Editing a nanobody against a putative gamma-glutamylcyclotransferase

The target, a putative gamma-glutamylcyclotransferase from Draconibacterium: MINVFVYGSLLFPEIADGLCGQTVKSEVATLKGFARVAIKGADYPAIIPMKNSEVKGKVLLHLNEKAIGLLAFYEGNEYKIVPVEVETDSLIINAIAFVWKAGYEFLEDFDWNKAQFKSESLEFYRDEIIPATVKEYYNQ

The starting nanobody, numbered sequentially along its chain: EVQLVESGGGLVQAGGSLRLFCAASGFTFSDYTMAWLRQAPGKRREWVALIYTDGSTKYADSVKDRFTISRDNAKNTVSLQMNSLKPEDTAIYFCARIVPGPGLLWGQGTQVTVSS

Folding the sequences together gives this model.
């Protein structure tokens, strides 16, 4: 069972639950020492190490091996898995996070826009990207 | 670096045809589900067609039976054949890489204008 800190598309239950095939328990959480940034030509974000910065997101709780396999496939090769500590209202929780490992030249200098993602992208992710991801995962 | 470069757009009369091309580089093309998206002026970006790694396809209802997506893994290209074009097909068309990965990554787009 592993906890995962999420900060982008997986903040939305429509995406996280759809990908994992079940309702995923989560809590609002903060990751210190990182900044979230938009990616050039993309509707999903990255996080990178940055002093005196923090990322507000969620921790997905107690994910099993099947869910972790799907999440890792979904995140792909642009990210590395990093052990992190995240803060909830009352606890520090050990988790993993997907941290950008591709070049910084692909990143914007401004934050990802969650509201814009919700209004413009969420329906396509729910209805097409997540089903396509599950299809491709089991067809490999 | 990942690049998707669209081409083949232009002005065409209603009822006409166009073929769009997308050249992909900077990633293992055959491992990815690819897509065409479009955005008309003042409208949200919408998906048009998907092509999976096994070559199977899926289409939005608005273009079904008129548009055909195809891929050439040897040339790292995705194509969109557009037949029976209508003025409402006027948009910027984007090639996109979608799966695996946590979402859409798209090129700069190519303009298609369908006149009546």
């Amino acid at each position: 069972m592993i906890n995962v800190f999420v900060y982008g598309s997986l903040l939305f239950p429509e995406i996280a639950d759809g990908l994992c095939g079940q309702t995923v328990k989560s809590e609002v959480a903060t990751l210190k020492g990182f900044a979230r940034v938009a990616i050039k030509g993309a509707d999903y974000p990255a996080i990178i190490p940055m002093k005196n910065s923090e990322v507000k997101g969620k921790v997905l709780l107690h994910l099993n091996e099947k869910a972790i396999g799907l999440l890792a496939f979904y995140e792909g090769n642009e990210y590395k898995i990093v052990p992190v500590e995240v803060e909830t209202d009352s606890l520090i929780i050990n988790a993993i996070a997907f941290v950008w490992k591709a070049g910084y030249e692909f990143l914007e200098d401004f934050d990802w826009n969650k509201a814009q993602f919700k209004s413009e992208s969420l329906e396509f992710y729910r209805d097409e990207i997540i089903p396509a991801t599950v299809k491709e995962y089991y067809n490999q | 670096e990942v690049q998707l470069v669209e081409s083949g757009g232009g002005l065409v009369q209603a009822g006409g045809s166009l073929r769009l091309f997308c050249a992909a580089s900077g990633f293992t093309f055959s491992d990815y589900t690819m897509a065409w998206l479009r955005q008309a002026p003042g409208k949200r970006r919408e998906w048009v067609a998907l092509i999976y790694t096994d070559g199977s396809t899926k289409y939005a209802d608005s273009v079904k039976d008129r548009f055909t997506i195809s891929r050439d893994n040897a040339k790292n290209t995705v194509s969109l054949q557009m037949n029976s074009l209508k003025p409402e097909d006027t948009a910027i068309y984007f090639c996109a890489r979608i799966v695996p990965g946590p979402g859409l990554l798209w090129g700069q787009g190519t303009q298609v204008t369908v006149s009546s």

All structures and outcomes here reflect how a prediction model saw the interface, and none was measured in a laboratory.

1. Pro102Gly and Gly103Val, both in CDR3, made the modelled interface deteriorate sharply. Pro102 had packed against the target's Tyr44, Tyr74, Glu75 and Tyr79, with backbone hydrogen bonds to Tyr74 and Tyr125, while Gly103 only grazed the surface. The mutant could not be placed reliably. Losing the ring or crowding the loop with valine could each be responsible, and the starting design was kept.

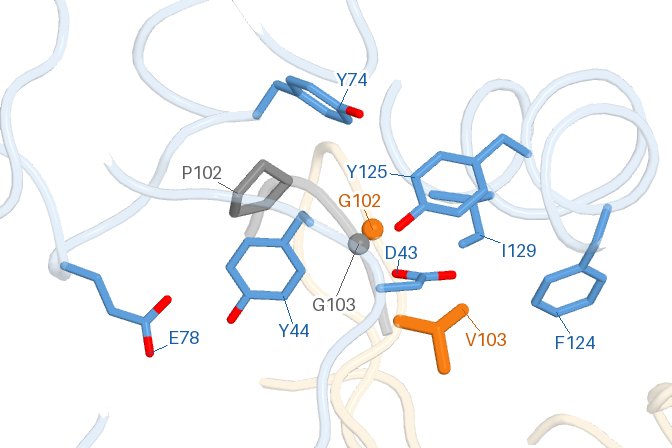
Pro102Gly and Gly103Val laid onto the earlier pose near target Tyr44, Tyr74 and Tyr125, with old side chains gray, new ones orange and target residues blue. Here and below, any dashes link polar atoms that lie close in one sampled model; the text goes by what most predictions agree on, which may be fewer bonds.

2. With Leu105Phe in CDR3, the modelled interface deteriorated. Leucine had brushed the target's Gly41, Ala42, Tyr44 and Glu78, and phenylalanine merely brushed Gly41 and Tyr44. The binder's Leu50 and Ile98 gained packing, but Pro102 lost its packing on target Tyr74, suggesting that the bulkier ring disturbed the loop. The edit was dropped.

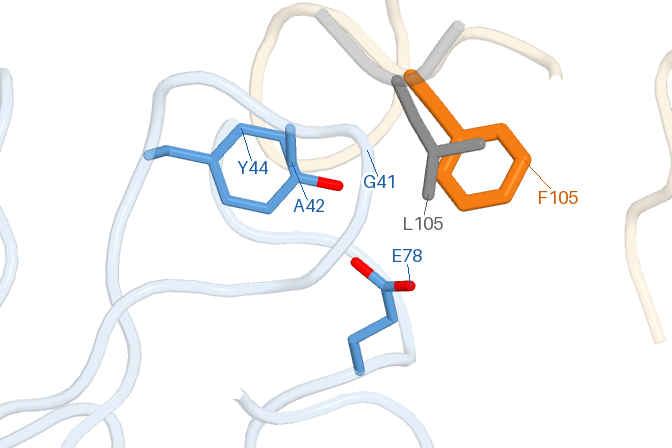
Leu105Phe with target Gly41, Ala42, Tyr44 and Glu78.

3. Tyr32Phe in CDR1 came with Leu104Pro in CDR3, and the modelled interface improved greatly. Residue 32 went from grazing target Asn77 to making no lasting contact. Leu104 had formed backbone hydrogen bonds to target Asp43 and Tyr125 and packed on Asp43, Phe124 and Ile129. Pro104 gave up those bonds and lay against Phe124 and Tyr125, while the binder's Trp106 lost its backbone bond to target Gly41. Proline may have stiffened the loop in a useful shape, though neither edit was tested alone. This mutant became the best design so far.

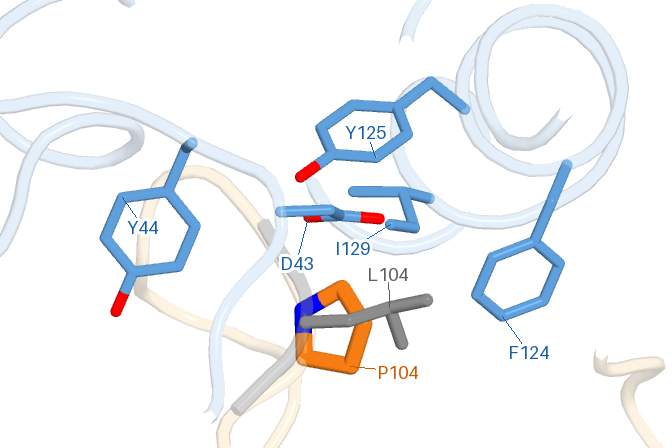
Leu104Pro with target Asp43, Phe124, Tyr125 and Ile129.

4. Thr33Ile in CDR1 left the modelled interface essentially unchanged. Threonine's hydrogen bond to target Glu136 gave way to packing on the same residue. The binder's Leu50, Lys58 and Trp106 gained contacts, but Tyr52 and Thr53 lost some with Glu136, and Asp54 lost its salt bridge to target Lys135. Gains and losses apparently balanced, and the edit was not kept.

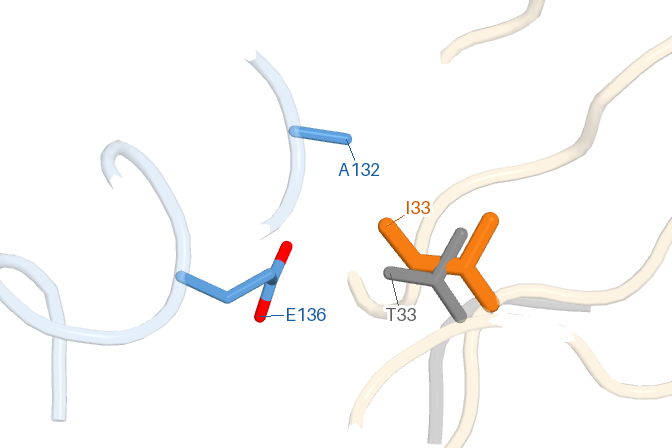
Thr33Ile with target Ala132 and Glu136.

5. Ile98Leu in CDR3 improved the modelled interface. Isoleucine had made no consistent contact, whereas leucine packed on Phe124 in a target helix. Leucine branches farther from the backbone, which probably helped it reach the aromatic ring. Although the binder's Pro104 lost packing on Phe124 and Val99 lost it on Glu136, the edit was carried forward.

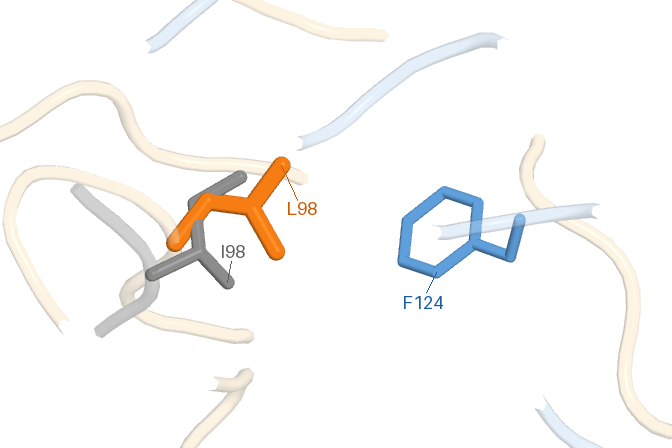
Ile98Leu with target Phe124.

6. Thr33Ile was then made on the design carrying Leu98, and the modelled interface improved. Packing again replaced the hydrogen bond to target Glu136. The binder's Leu50 picked up target Phe124, and Glu1 packed on Phe106 while approaching the like-charged Glu105. The binder's Trp47 lost a hydrogen bond to Glu128, and Tyr52 lost packing on Ala132 and Lys135. These shifts do not clearly explain the gain, but the comparison with mutant 4 suggests that an edit's value depends on its background. Ile33 joined the best design so far.

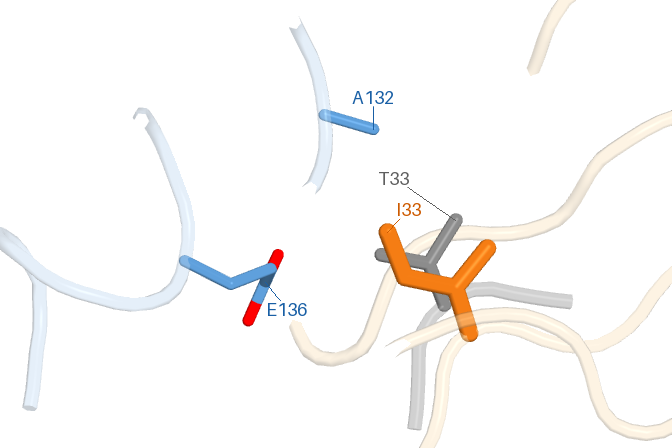
Thr33Ile with target Ala132 and Glu136.

7. After Pro102Val, the modelled interface deteriorated greatly. Of proline's packing partners, target Tyr44, Tyr74, Glu75 and Tyr79, valine kept only Tyr44, and the backbone hydrogen bonds vanished. The binder's Pro104 and Trp106 also lost contacts with the target's Gly41 to Asp43 loop. Proline's ring probably both filled this tyrosine-rich site and shaped the surrounding backbone, so it stayed.

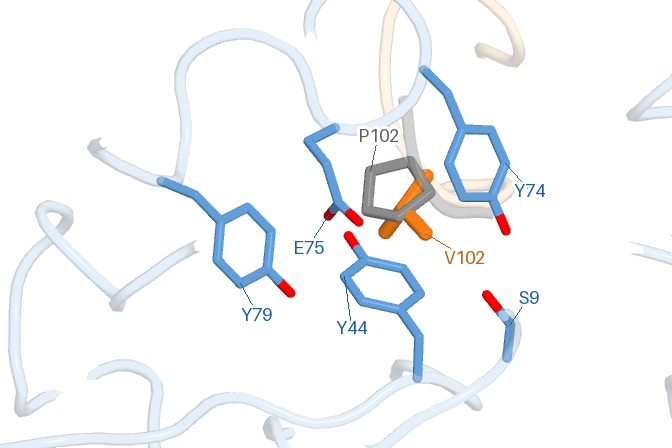
Pro102Val with target Tyr44, Tyr74, Glu75 and Tyr79.

8. Tyr52Lys in CDR2, together with Val99His in CDR3, brought a severe deterioration of the modelled interface. Tyr52 had only skimmed target Ala132 and Glu136, while Val99 packed on Ala132, Thr133 and Glu136. No dependable binding position emerged for the mutant. The larger, polar histidine may have fitted poorly against this helix, but its effect cannot be separated from the lysine's. Both edits were discarded.

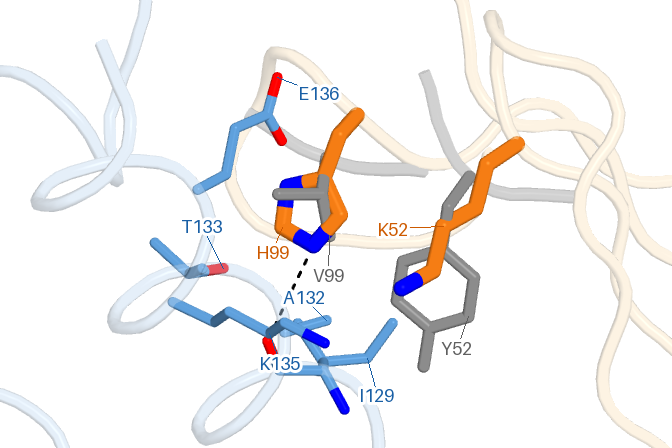
Val99His and Tyr52Lys with target Ala132, Thr133, Lys135 and Glu136.

9. Leu105Met made no appreciable difference to the modelled interface. Like leucine, methionine made only glancing contacts around target Gly41 and Tyr44. This peripheral position seemed to tolerate a flexible chain better than it had the ring in mutant 2, but with nothing gained, Leu105 remained.

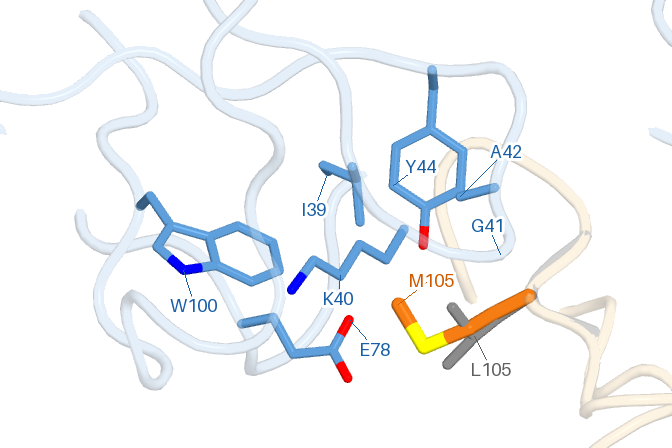
Leu105Met with target Ile39, Gly41, Tyr44 and Glu78.

10. Under Val99Thr, the modelled interface deteriorated. Threonine kept valine's packing on target Thr133 and Glu136, reached Phe73 and hydrogen-bonded to Thr133, but let go of Ala132. The binder's neighbouring Leu98 lost its packing on target Phe124 and Ile129. The new hydrogen bond apparently did not repay the lost nonpolar contact, and valine was retained.

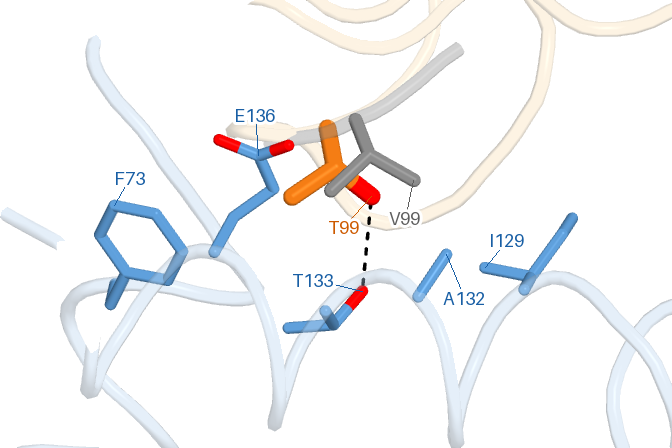
Val99Thr with target Phe73, Ala132, Thr133 and Glu136.

11. Pro100Met in CDR3 caused the modelled interface to deteriorate markedly. Methionine packed on target Phe73 just as proline had, and the binder's Ile33 and Tyr52 gained packing. However, Leu50 and Leu98 both came away from target Phe124. Proline may therefore have mattered more for the loop's shape than for its own contact. The mutant was set aside.

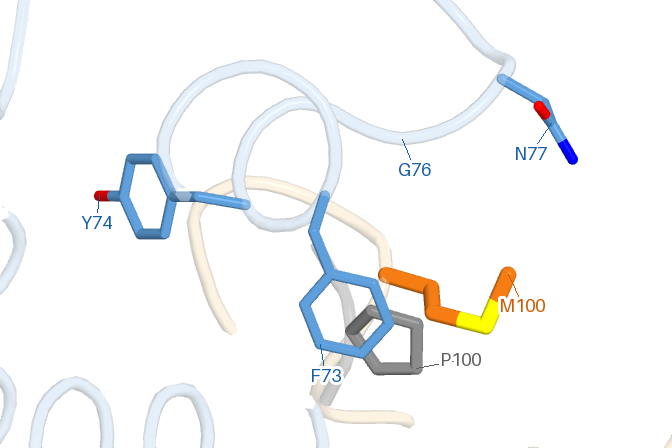
Pro100Met with target Phe73, Tyr74 and Asn77.

12. Leu98Phe led to a large deterioration of the modelled interface. Phenylalanine kept leucine's packing on target Phe124 and Ile129 and added Glu128. Around it, the binder's Pro104 traded target Asp43 for Phe124, and Leu50 lost Phe124. The ring was probably too bulky for a space shared with other binder side chains, and Leu98 was kept.

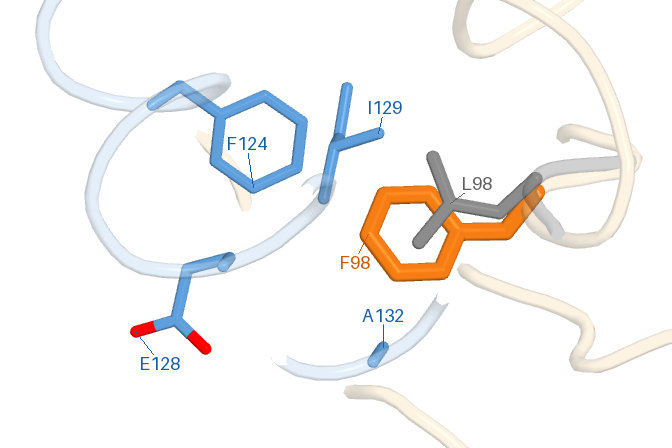
Leu98Phe with target Phe124, Glu128 and Ile129.

13. When Ile33Phe was combined with Gly103Ser, the modelled interface deteriorated steeply. Ile33 had packed on target Glu136, and Gly103 had lightly touched Tyr44, Tyr125 and Ile129. The mutant yielded no trustworthy arrangement of the complex. Either edit could have added bulk where there was little room, and neither was adopted.

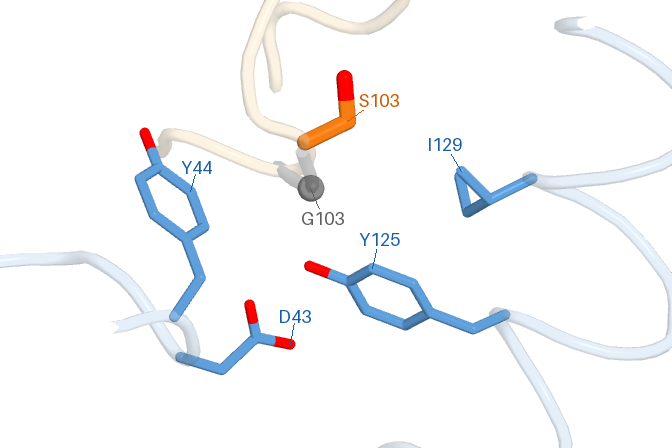
Gly103Ser with target Asp43, Tyr44, Tyr125 and Ile129.

14. Pro100Ile made the modelled interface deteriorate drastically. Proline had rested on target Phe73, but with isoleucine the binder could not be positioned with confidence. Taken with mutant 11, this suggests that a hydrophobic side chain could not replace proline's restraint on the backbone. Pro100 stayed.

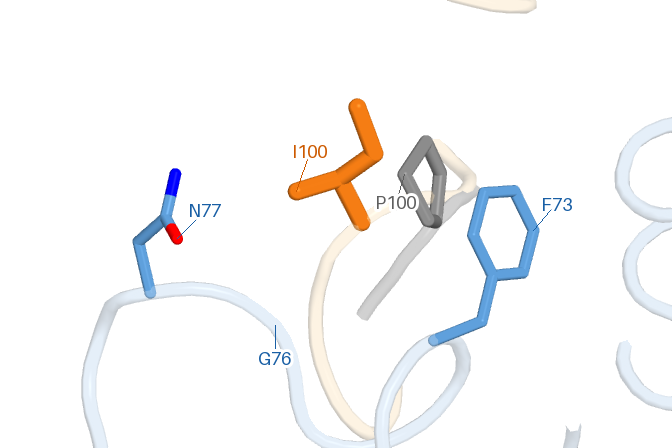
Pro100Ile with target Phe73, Gly76 and Asn77.

15. With Val99Met came a large deterioration of the modelled interface. Methionine still packed on target Ala132 and Thr133 but exchanged Glu136 for Ile129, and the binder's Leu50 and Leu98 lost target Phe124. Since polar threonine and longer methionine both fell short, the site seemed to need a side chain both compact and nonpolar. The edit was rejected.

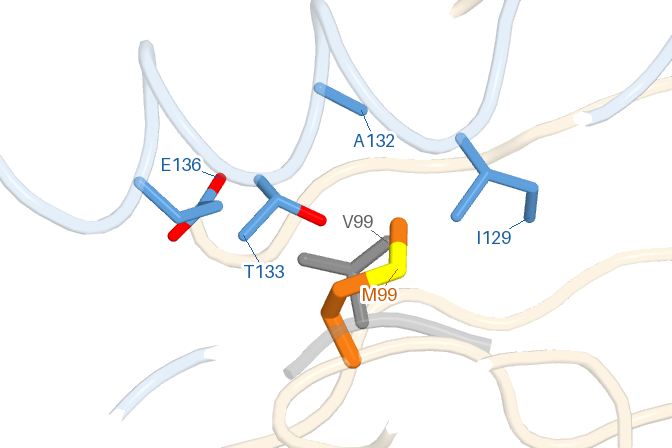
Val99Met with target Ile129, Ala132, Thr133 and Glu136.

16. Pro102Ala caused the modelled interface to deteriorate greatly. Alanine preserved the packing on target Tyr44 and Tyr74 and the backbone hydrogen bonds to Tyr74 and Tyr125, even adding a bond to the Tyr74 backbone. It no longer packed on Glu75 or Tyr79, and the binder's Glu1 left target Phe106. As with valine, the likely cost was the ring's fit and rigidity, so proline was retained.

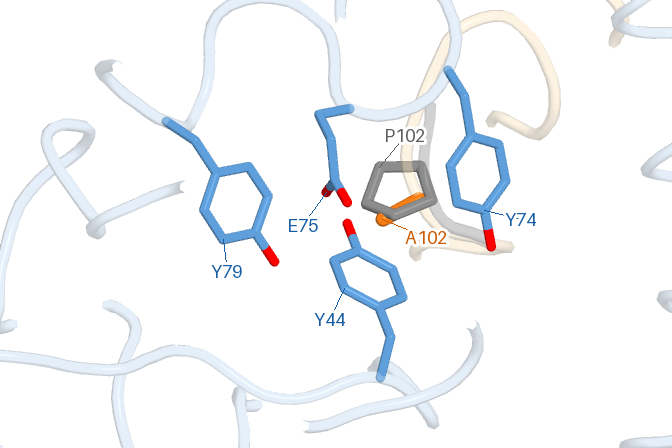
Pro102Ala with target Tyr44, Tyr74, Glu75 and Tyr79.

The best design overall was mutant 6, carrying Tyr32Phe, Thr33Ile, Ile98Leu and Leu104Pro. Its modelled interface was confidently predicted and greatly improved over the start.

Its sequence: EVQLVESGGGLVQAGGSLRLFCAASGFTFSDFIMAWLRQAPGKRREWVALIYTDGSTKYADSVKDRFTISRDNAKNTVSLQMNSLKPEDTAIYFCARLVPGPGPLWGQGTQVTVSS

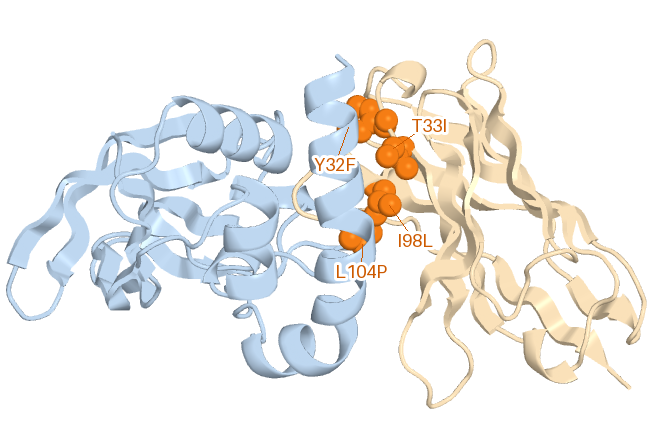
The whole final complex, with the target pale blue, the binder pale orange and the side chains that differ from the start as orange spheres.

Against this target, the predictions favored an interface centred on a proline-rich CDR3. Binder Pro102 sat among target Tyr44, Tyr74, Glu75 and Tyr79, Pro100 met Phe73, and Gly101 bonded to the Tyr74 backbone. Pro104 lay against Asp43 and Tyr125, though its benefit was seen only alongside Phe32. Gly103 is prudent to keep, although it was never changed alone.

Along the target's helical face from Phe124 to Glu136, the predictions favored aliphatic side chains of modest size: leucine at binder position 98 for Phe124 and Ile129, valine at 99 for Ala132, Thr133 and Glu136, and, with Leu98 present, isoleucine at 33 for Glu136. The binder's Leu37, Trp47 and Leu50 also covered Phe124, and Trp106 held the Gly41 to Asp43 loop. Salt bridges joined binder Arg44, Lys58 and Arg97 to target Glu123, Glu128 and Glu78, respectively, and binder Thr53 hydrogen-bonded to Glu136. These supporting positions were not varied.

The predictions argued against replacing the binder's Pro100 or Pro102, placing phenylalanine at 98 or 105, or making residue 99 longer or polar. They favored side chains that fitted without dislodging their neighbours over those that simply added contacts.